# Side-chain swaps in a nanobody against a NIPSNAP domain-containing protein

Target, a NIPSNAP domain-containing protein or one domain of it: MFYRRKHYIIKSSFIETFNDHFNNTNLPNQLKHGSRLVGRWMRDQKDGTTEVFAIWEYDHYEDYIAIETQIKNDRAHVARIKDWYELHGGRDHVLSEYILEVKNEALEDTVSK

Starting nanobody: EVQLVESGGRLVRTGGSLRLSCAASGFTSEPFWMGWFRQAPGKEREVVAAILIESGRTTHASFVKGRFTISRDNAKNTVYLQMNSLKPEDTAVYYCAAEPSVGTRDPDDEYYWGQGTQVTVSS

Computed backbone of the complex, before any changes:
């Protein structure tokens, strides 16, 4: 098993828009290409920002790389992402004003089975 | 500006060996992974091998298992692809790719790509 955590710091005023984008666009596309979501959570940091993170699981690390390649080759999905950024002021604006930090981290499974 | 520069592609005979290099620059933090893809004429780009930068964990596509080995020189921020027992079907443009782990990368996970290096395997 290969696990990764996707972690974000988001301006709290943008959190509804950010989560709608995930649920309506990114999640369906990830599932279509074979990713499995363990869960996705948020926590208000009480400083005008909200922490969001998701844990994804894969049978093997190779599967993660192959799935990500398929997602990037999905032209309809890529176009939908571009349109979403333009709707919200453009990519540079969204990434400077609203999506303040993004991390992708490999996780080690500690549970014996 | 993030840049990936591949080198080392050339013509080699069937059964020969070749080592590709990819030098990375412009990252504000280490990438999540770096890897090698290839594209043969009329085919889609496919993953060959990848390395998780933090742990050094590697993966290789089944069609290169036992023949190709990815490695990394942390001091030079360079990844290598050692290619042994080359076959004519390995003929392709080989691309270096990287996924950033932290920073300004958007949530939709774009890779950085090199311009590619040609590998040709003759009979």
């Amino acid at each position: 098993m290969f696990y990764r955590r996707k972690h974000y710091i988001i301006k709290s005023s943008f959190i509804e828009t950010f989560n709608d984008h995930f649920n309506n666009t990114n999640l369906p596309n990830q599932l279509k290409h074979g990713s499995r979501l363990v869960g996705r959570w948020m926590r208000d940091q009480k400083d005008g920002t909200t922490e969001v993170f998701a844990i994804w699981e894969y049978d093997h690390y190779e599967d993660y790389i192959a799935i990500e390649t398929q997602i990037k080759n999905d032209r309809a999905h890529v176009a939908r992402i571009k349109d979403w950024y333009e709707l919200h002021g453009g990519r540079d604006h969204v990434l400077s004003e609203y999506i303040l930090e993004v991390k992708n981290e490999a996780l080690e499974d500690t549970v014996s089975k | 500006e993030v840049q990936l520069v591949e080198s080392g592609g050339r013509l080699v005979r069937t059964g020969g060996s070749l080592r590709l290099s990819c030098a990375a620059s412009g990252f504000t933090s280490e990438p999540f992974w770096m890897g090698w893809f290839r594209q043969a004429p009329g085919k889609e780009r496919e993953v060959v091998a990848a390395i998780l930068i933090e742990s050094g964990r590697t993966t290789h596509a089944s069609f290169v298992k036992g023949r190709f080995t990815i490695s990394r020189d942390n001091a030079k921020n360079t990844v290598y692809l050692q290619m042994n027992s080359l076959k004519p079907e390995d003929t392709a443009v080989y691309y270096c790719a990287a996924e950033p782990s932290v920073g300004t990368r958007d949530p939709d996970d774009e890779y950085y790509w090199g311009q590619g290096t040609q590998v040709t395997v003759s009979s």

The site spanned target helices bearing Tyr61, Tyr64, Ile65, Glu68, Lys72 and Tyr85, and strands bearing Lys6, Tyr8 and Val102 through Ala106. All three nanobody binding loops (CDR1 to CDR3) and part of the framework met it. Numbering is sequential along each chain, not an antibody scheme. All structures and binding outcomes here were computed, not measured.

1. The first mutant combined F32Y in CDR1 with R105Y and D106L in CDR3. Phe32 had rested on target Tyr64, Asn104, Glu105 and Ala106, and Arg105 had grazed target Val102. Asp106 had touched target Tyr85 and Leu95 and salt-bridged Arg91. Per the model, the swaps probably impaired recognition severely. No reliable pose emerged to show which was responsible.

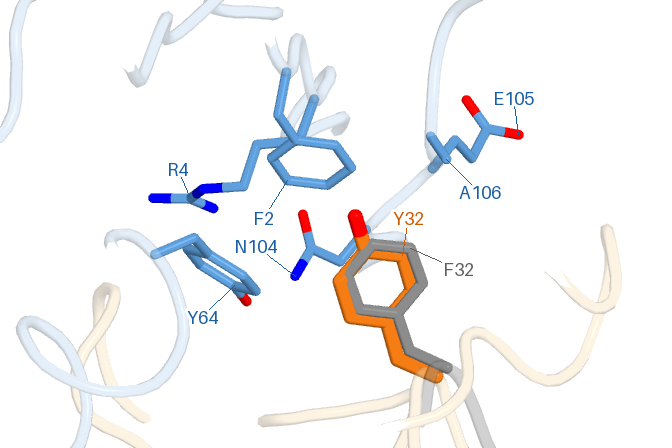
F32Y near target Tyr64 and Asn104, with the old side chain gray, the new one orange and target residues blue. Throughout, dashed lines are the polar contacts of just the one model drawn; the text counts only contacts that most of the models share.

2. Next came W33L, R57Y and Y111S, one per loop. Trp33 had lain against target Ile65, Arg57 had brushed target Met1, Phe2 and Tyr61, and Tyr111 had covered target Glu68 and Lys72. The swaps yielded a looser predicted binder. Its placement was uncertain, but shrinking two aromatics may have cost packing along the helix.

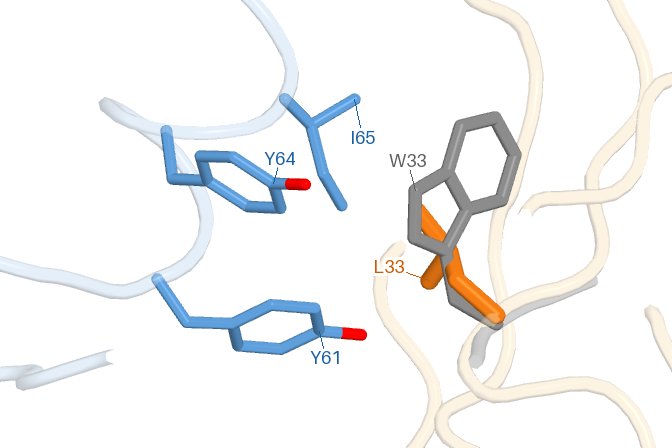
W33L beside target Tyr61, Tyr64 and Ile65.

3. F32N and E99Y changed two residues that shared target Tyr64 and Asn104, Phe32 through packing and CDR3's Glu99 through hydrogen bonds. Predicted affinity was far lower than the running best's. The model could not place this mutant dependably, so disruption of that shared patch was only a plausible cause.

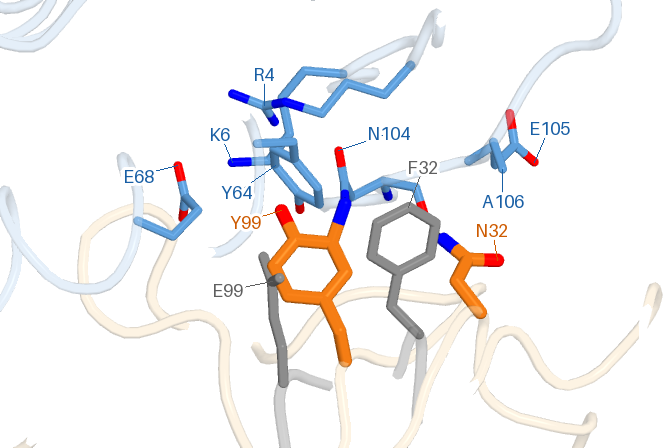
F32N and E99Y near target Tyr64, Glu68 and Asn104.

4. S101A and Y111R both lay in CDR3. Ser101 had hydrogen-bonded to target Asn104, backbone to backbone, and Tyr111 had leaned on target Glu68 and Lys72. Given these swaps, the nanobody was expected to bind about the same, and the start remained the running best. Ala101 kept the backbone bond, which needs no serine hydroxyl. Arg111 lay along target Lys72 and hydrogen-bonded to Thr69, perhaps compensating for the lost ring.

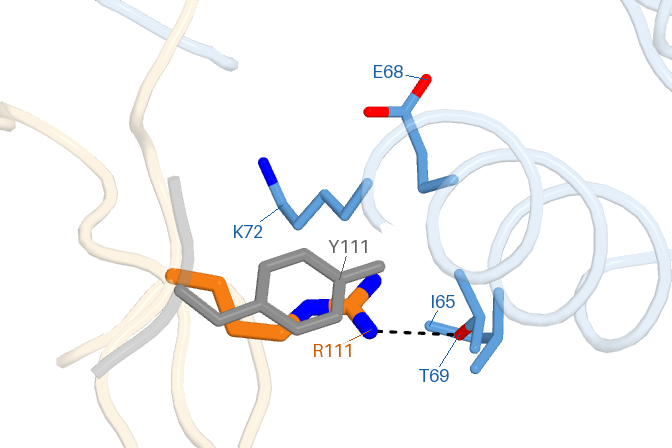
Y111R beside target Glu68, Thr69 and Lys72.

5. L52V and E110D each shortened a side chain. Leu52 in CDR2 had contacted target Tyr61 and Ala106, with a backbone hydrogen bond to the former, while Glu110 had scarcely reached target Lys72. The modelled complex held less tightly than the running best. Its geometry was unresolved, though valine may have lacked leucine's reach.

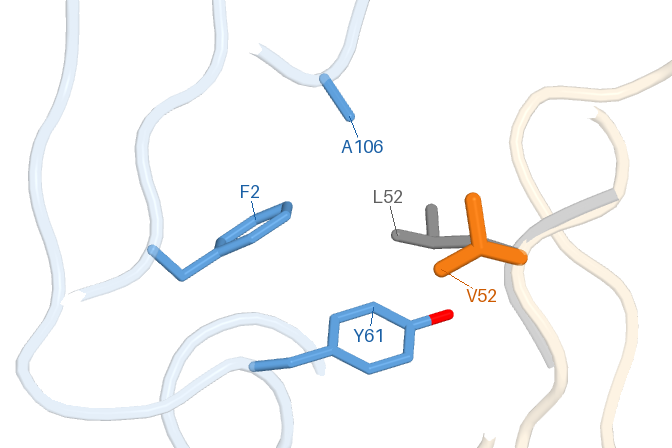
L52V, laid onto the earlier design's pose, near target Phe2, Tyr61 and Ala106.

6. F32Y returned with S101Y. Phe32 had sat between target Tyr64 and the strand carrying Asn104, with which Ser101's backbone paired. The model suggested that recognition probably suffered. No trustworthy pose showed why, although an added hydroxyl at binder position 32 might have fitted poorly.

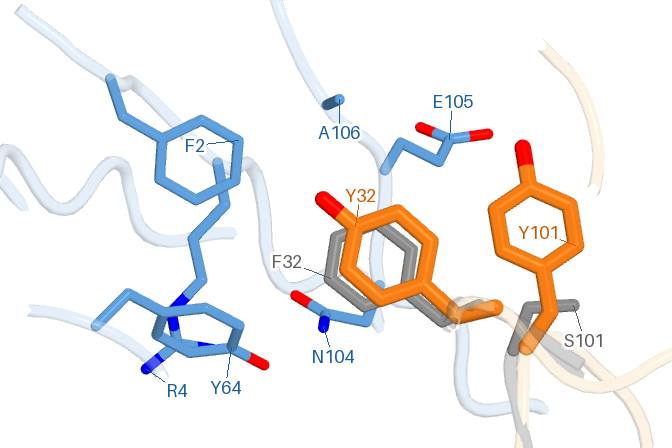
F32Y and S101Y near target Tyr64, Asn104 and Glu105.

7. P107D, E110D and Y111W altered CDR3. Pro107 had nestled among target Tyr8, Phe18, Tyr85 and Ile99, Glu110 had skimmed target Lys72, and Tyr111 had covered target Glu68 and Lys72. Together they yielded a tighter predicted binder, which became the running best. Asp107 salt-bridged target Lys6 and hydrogen-bonded to Tyr8, while Asp110 and Trp111 kept their predecessors' partners. Binder Glu99 also lost its close approach to the like-charged target Glu68. The polar bonds, broader ring or eased repulsion could each have helped.

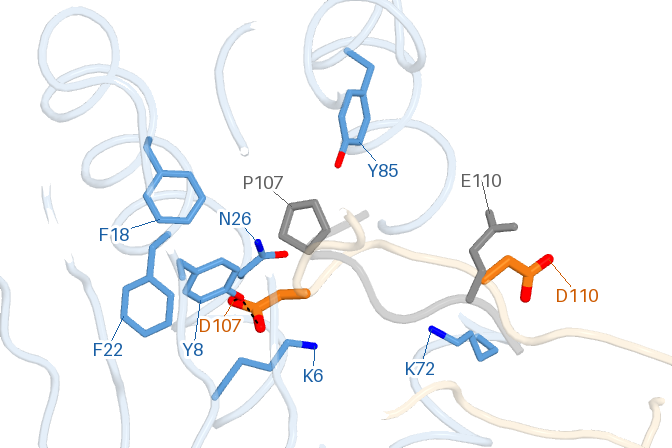
P107D and E110D near target Lys6, Tyr8 and Lys72.

8. D107A and D108S removed two negative charges. Asp107 had bonded to target Lys6 and Tyr8, and Asp108 had touched target Ile81. With these swaps, predicted binding was little different, and neither was kept. Ala107 found no consistent partner, Ser108 met target Val102, and Asp110 salt-bridged target Arg91. The loop apparently rearranged, offsetting its losses.

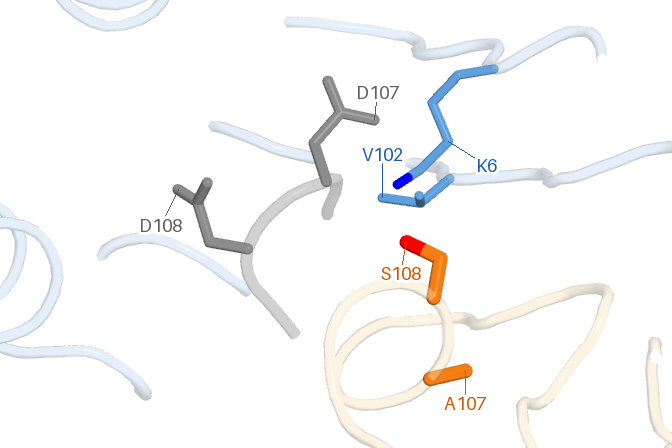
D107A and D108S near target Lys6 and Val102, with the old binder laid onto the new pose.

9. S101Y was paired with R105G. Ser101 had bonded to the backbone of target Asn104, and Arg105 had grazed target Val102. The computed complex held about as tightly as the running best, which stayed. Tyr101 preserved the backbone bond, touched target Lys103 and hydrogen-bonded to Glu105, while Gly105 made only glancing contacts. Glycine's flexibility may have cancelled any gain.

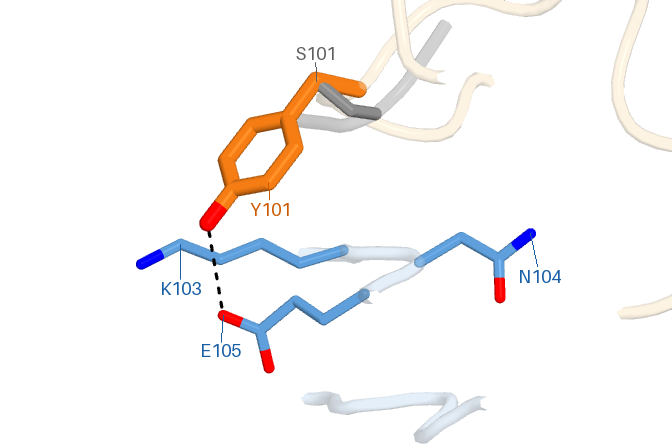
S101Y beside target Lys103, Asn104 and Glu105.

10. I51V in CDR2 accompanied T104L in CDR3. Ile51 had brushed target Tyr61, and Thr104 had skimmed target Leu95, Ile99, Leu100 and Val102. Per the model, recognition probably stayed intact, and neither swap was carried forward. Val51's backbone bonded to target Tyr61, but Asp106's lost its bond to target Lys6. Leu104 remained in faint contact, presumably burying little surface.

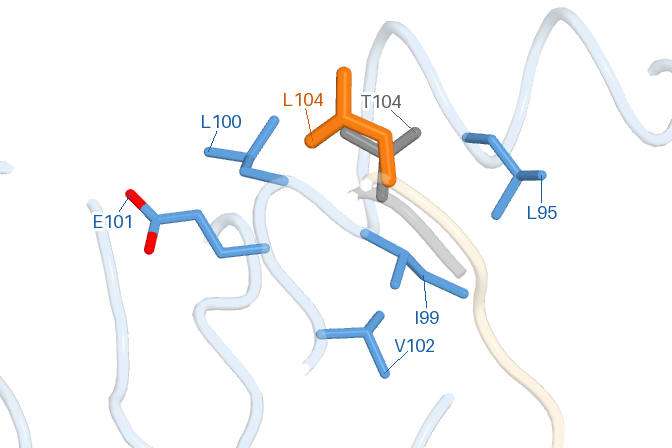
T104L near target Leu95, Ile99 and Leu100.

11. V102I and D109G followed in CDR3. Binder Val102 had lightly touched the target's own Val102 and Lys103, and Asp109's backbone had bonded to target Lys72. The swaps yielded a predicted binder roughly equivalent to the running best and were set aside. Both contact patterns persisted, suggesting that neither depended on the exact side chain.

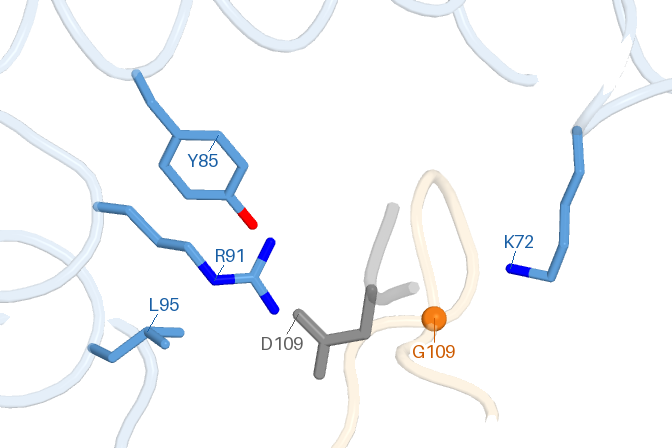
D109G with target Lys72, Tyr85 and Arg91.

12. F32T came with R57F. Phe32 had spanned target Tyr64 and Asn104 through Ala106, while Arg57 had brushed target Met1, Phe2 and Tyr61. Predicted affinity was lower than the running best's. Thr32 hardly reached target Asn104, Phe57 had no lasting contact, and binder Leu52, Ser101 and Asp106 lost their backbone bonds to the target. Threonine was plausibly too small and polar for this patch.

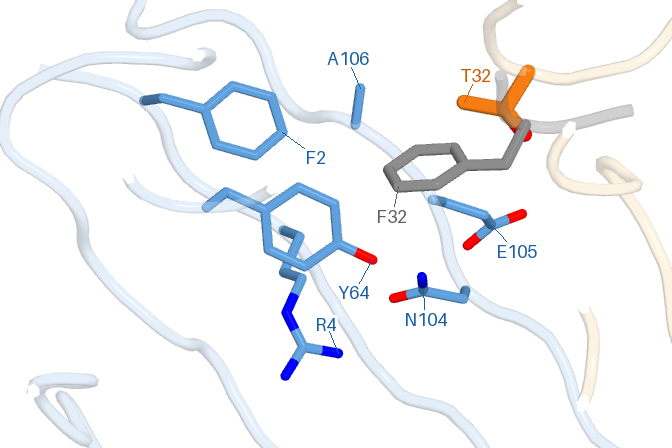
F32T near target Tyr64, Asn104 and Ala106.

13. F32M and R105L replaced the same Phe32 ring and the arginine grazing target Val102. So changed, the nanobody was expected to bind better, and it became the running best. Met32 retained target Tyr64, Asn104 and Glu105 but not Ala106, Leu105 only skimmed target Val102, and binder Leu52 and Asp106 lost backbone bonds. These contacts did not explain the gain.

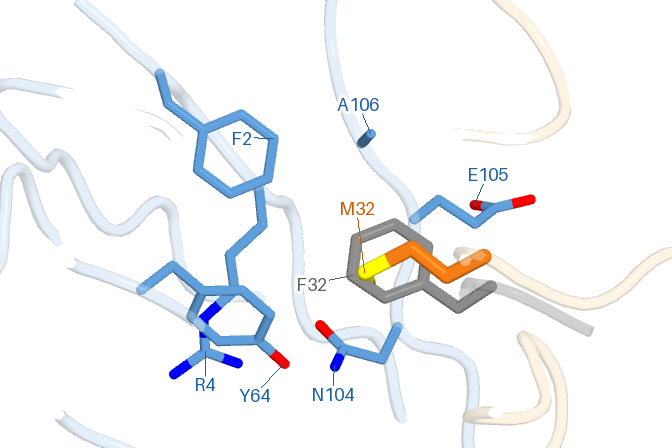
F32M near target Tyr64, Asn104 and Glu105.

14. This mutant carried S101A, L105R and W111R. Ser101 had paired with target Asn104, Leu105 had brushed target Val102, and Trp111 had covered target Glu68 and Lys72. The modelled complex held far less tightly than the running best. Ala101 kept its bond, but Arg105 approached target Arg91, and Arg111, despite new hydrogen bonds, lay close to target Lys72. Repulsion and lost hydrophobic surface may have combined, though Ala101 and Arg111 had been tolerated alongside Arg105 in mutant 4, so context evidently mattered.

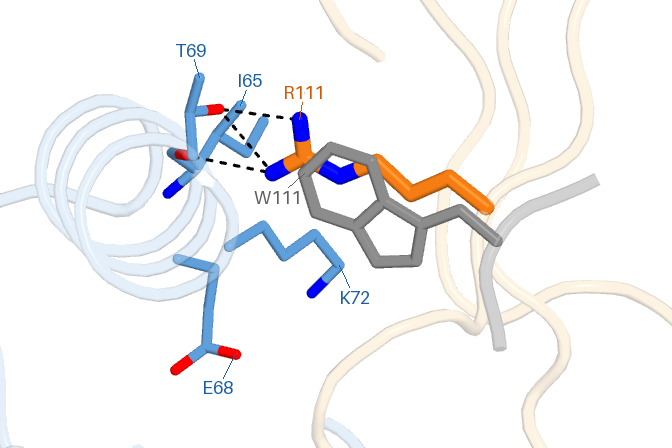
W111R beside target Ile65, Thr69 and Lys72.

15. D110E and W111F changed neighbors. Asp110 had by now salt-bridged target Lys72, and Trp111 had rested on target Glu68 and Lys72. According to the model, the pair probably impaired recognition. Glu110 lost the bridge, Phe111 kept the same partners with a smaller ring, and binder Glu99 again approached target Glu68. Either swap could have been responsible.

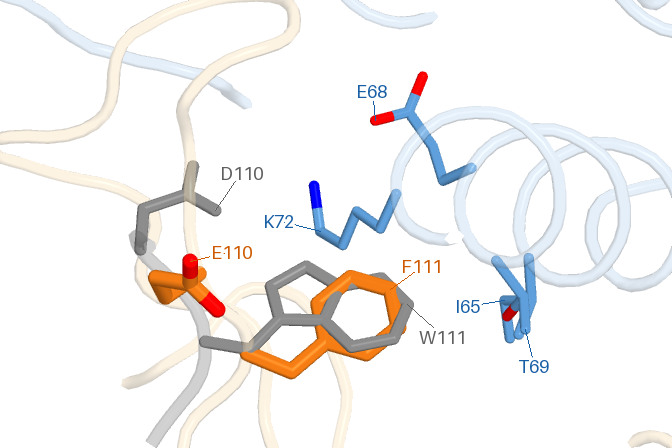
D110E and W111F near target Glu68 and Lys72.

16. S55R and R57L lay in CDR2. Both old residues had grazed target Glu108, and Arg57 had also brushed target Met1, Phe2 and Tyr61. The swaps yielded a binder predicted to roughly match the running best and were not retained. Arg55 salt-bridged target Glu108 and Leu57 settled on target Tyr61, but Met32 left target Tyr64. Gains and losses may have balanced.

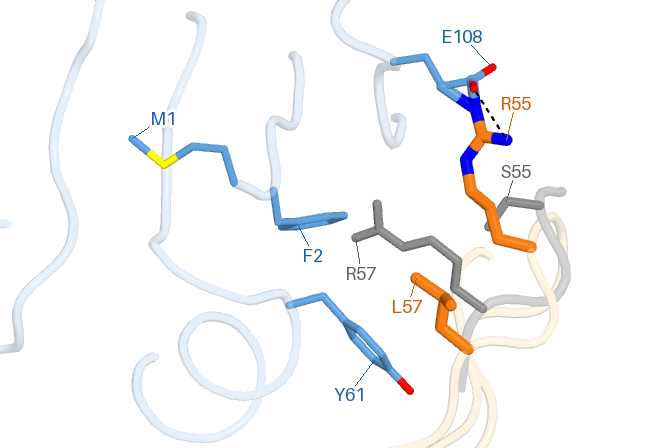
S55R and R57L near target Tyr61 and Glu108.

17. M32F was combined with R57L. Met32 had contacted target Tyr64, Asn104 and Glu105, while Arg57 had skimmed target Tyr61 and its surroundings. Predicted affinity was far higher than the running best's, and both swaps were kept. Phe32 regained target Ala106, Leu57 lay against target Tyr61, and Ala50 met target Ile65. The backbones of Leu52 and Thr104 bonded to target Tyr61 and Lys6, respectively. Better seating of CDR1 and CDR2 together was a likely reason, though neither swap was tested alone.

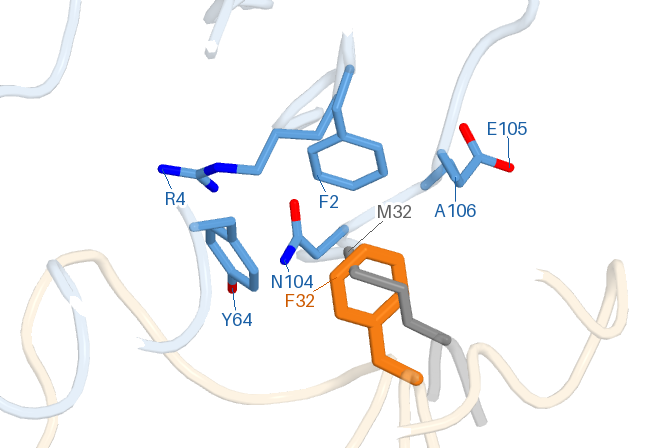
M32F near target Tyr64, Asn104 and Ala106.

The overall best, predicted to bind far better than the start, carried R57L, R105L, P107D, E110D and Y111W: EVQLVESGGRLVRTGGSLRLSCAASGFTSEPFWMGWFRQAPGKEREVVAAILIESGLTTHASFVKGRFTISRDNAKNTVYLQMNSLKPEDTAVYYCAAEPSVGTLDDDDDWYWGQGTQVTVSS

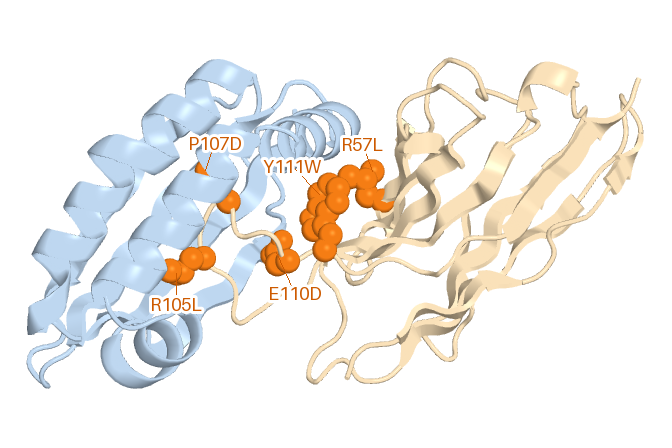
The final complex, with the target pale blue, the binder pale orange and side chains differing from the start as orange spheres.

In the final model, CDR3 sat differently. Leu105 lay among target Tyr8, Tyr85, Leu95, Ile99 and Val102, Asp107 hydrogen-bonded to target Asn26, Gln30 and His77, and Asp108 salt-bridged target Arg91. Because this loop's partners varied between models, those pairings were less certain.

Overall, the predictions favored hydrophobic cover along the target helix: binder Leu52 and Leu57 on Tyr61, Phe32 between Tyr64 and the neighboring strand, Trp33 and framework Val47 and Ala50 on Ile65, and Trp111 across Glu68 and Lys72. In CDR3 they also favored leucine at 105, aspartates at 107 and 110, and a backbone bond from position 101 to target Asn104, which several side chains could support. They disfavored mutants with polar residues or tyrosine at binder position 32, smaller side chains at 33 or 52, or replacements for Trp111, although each of these came with other swaps.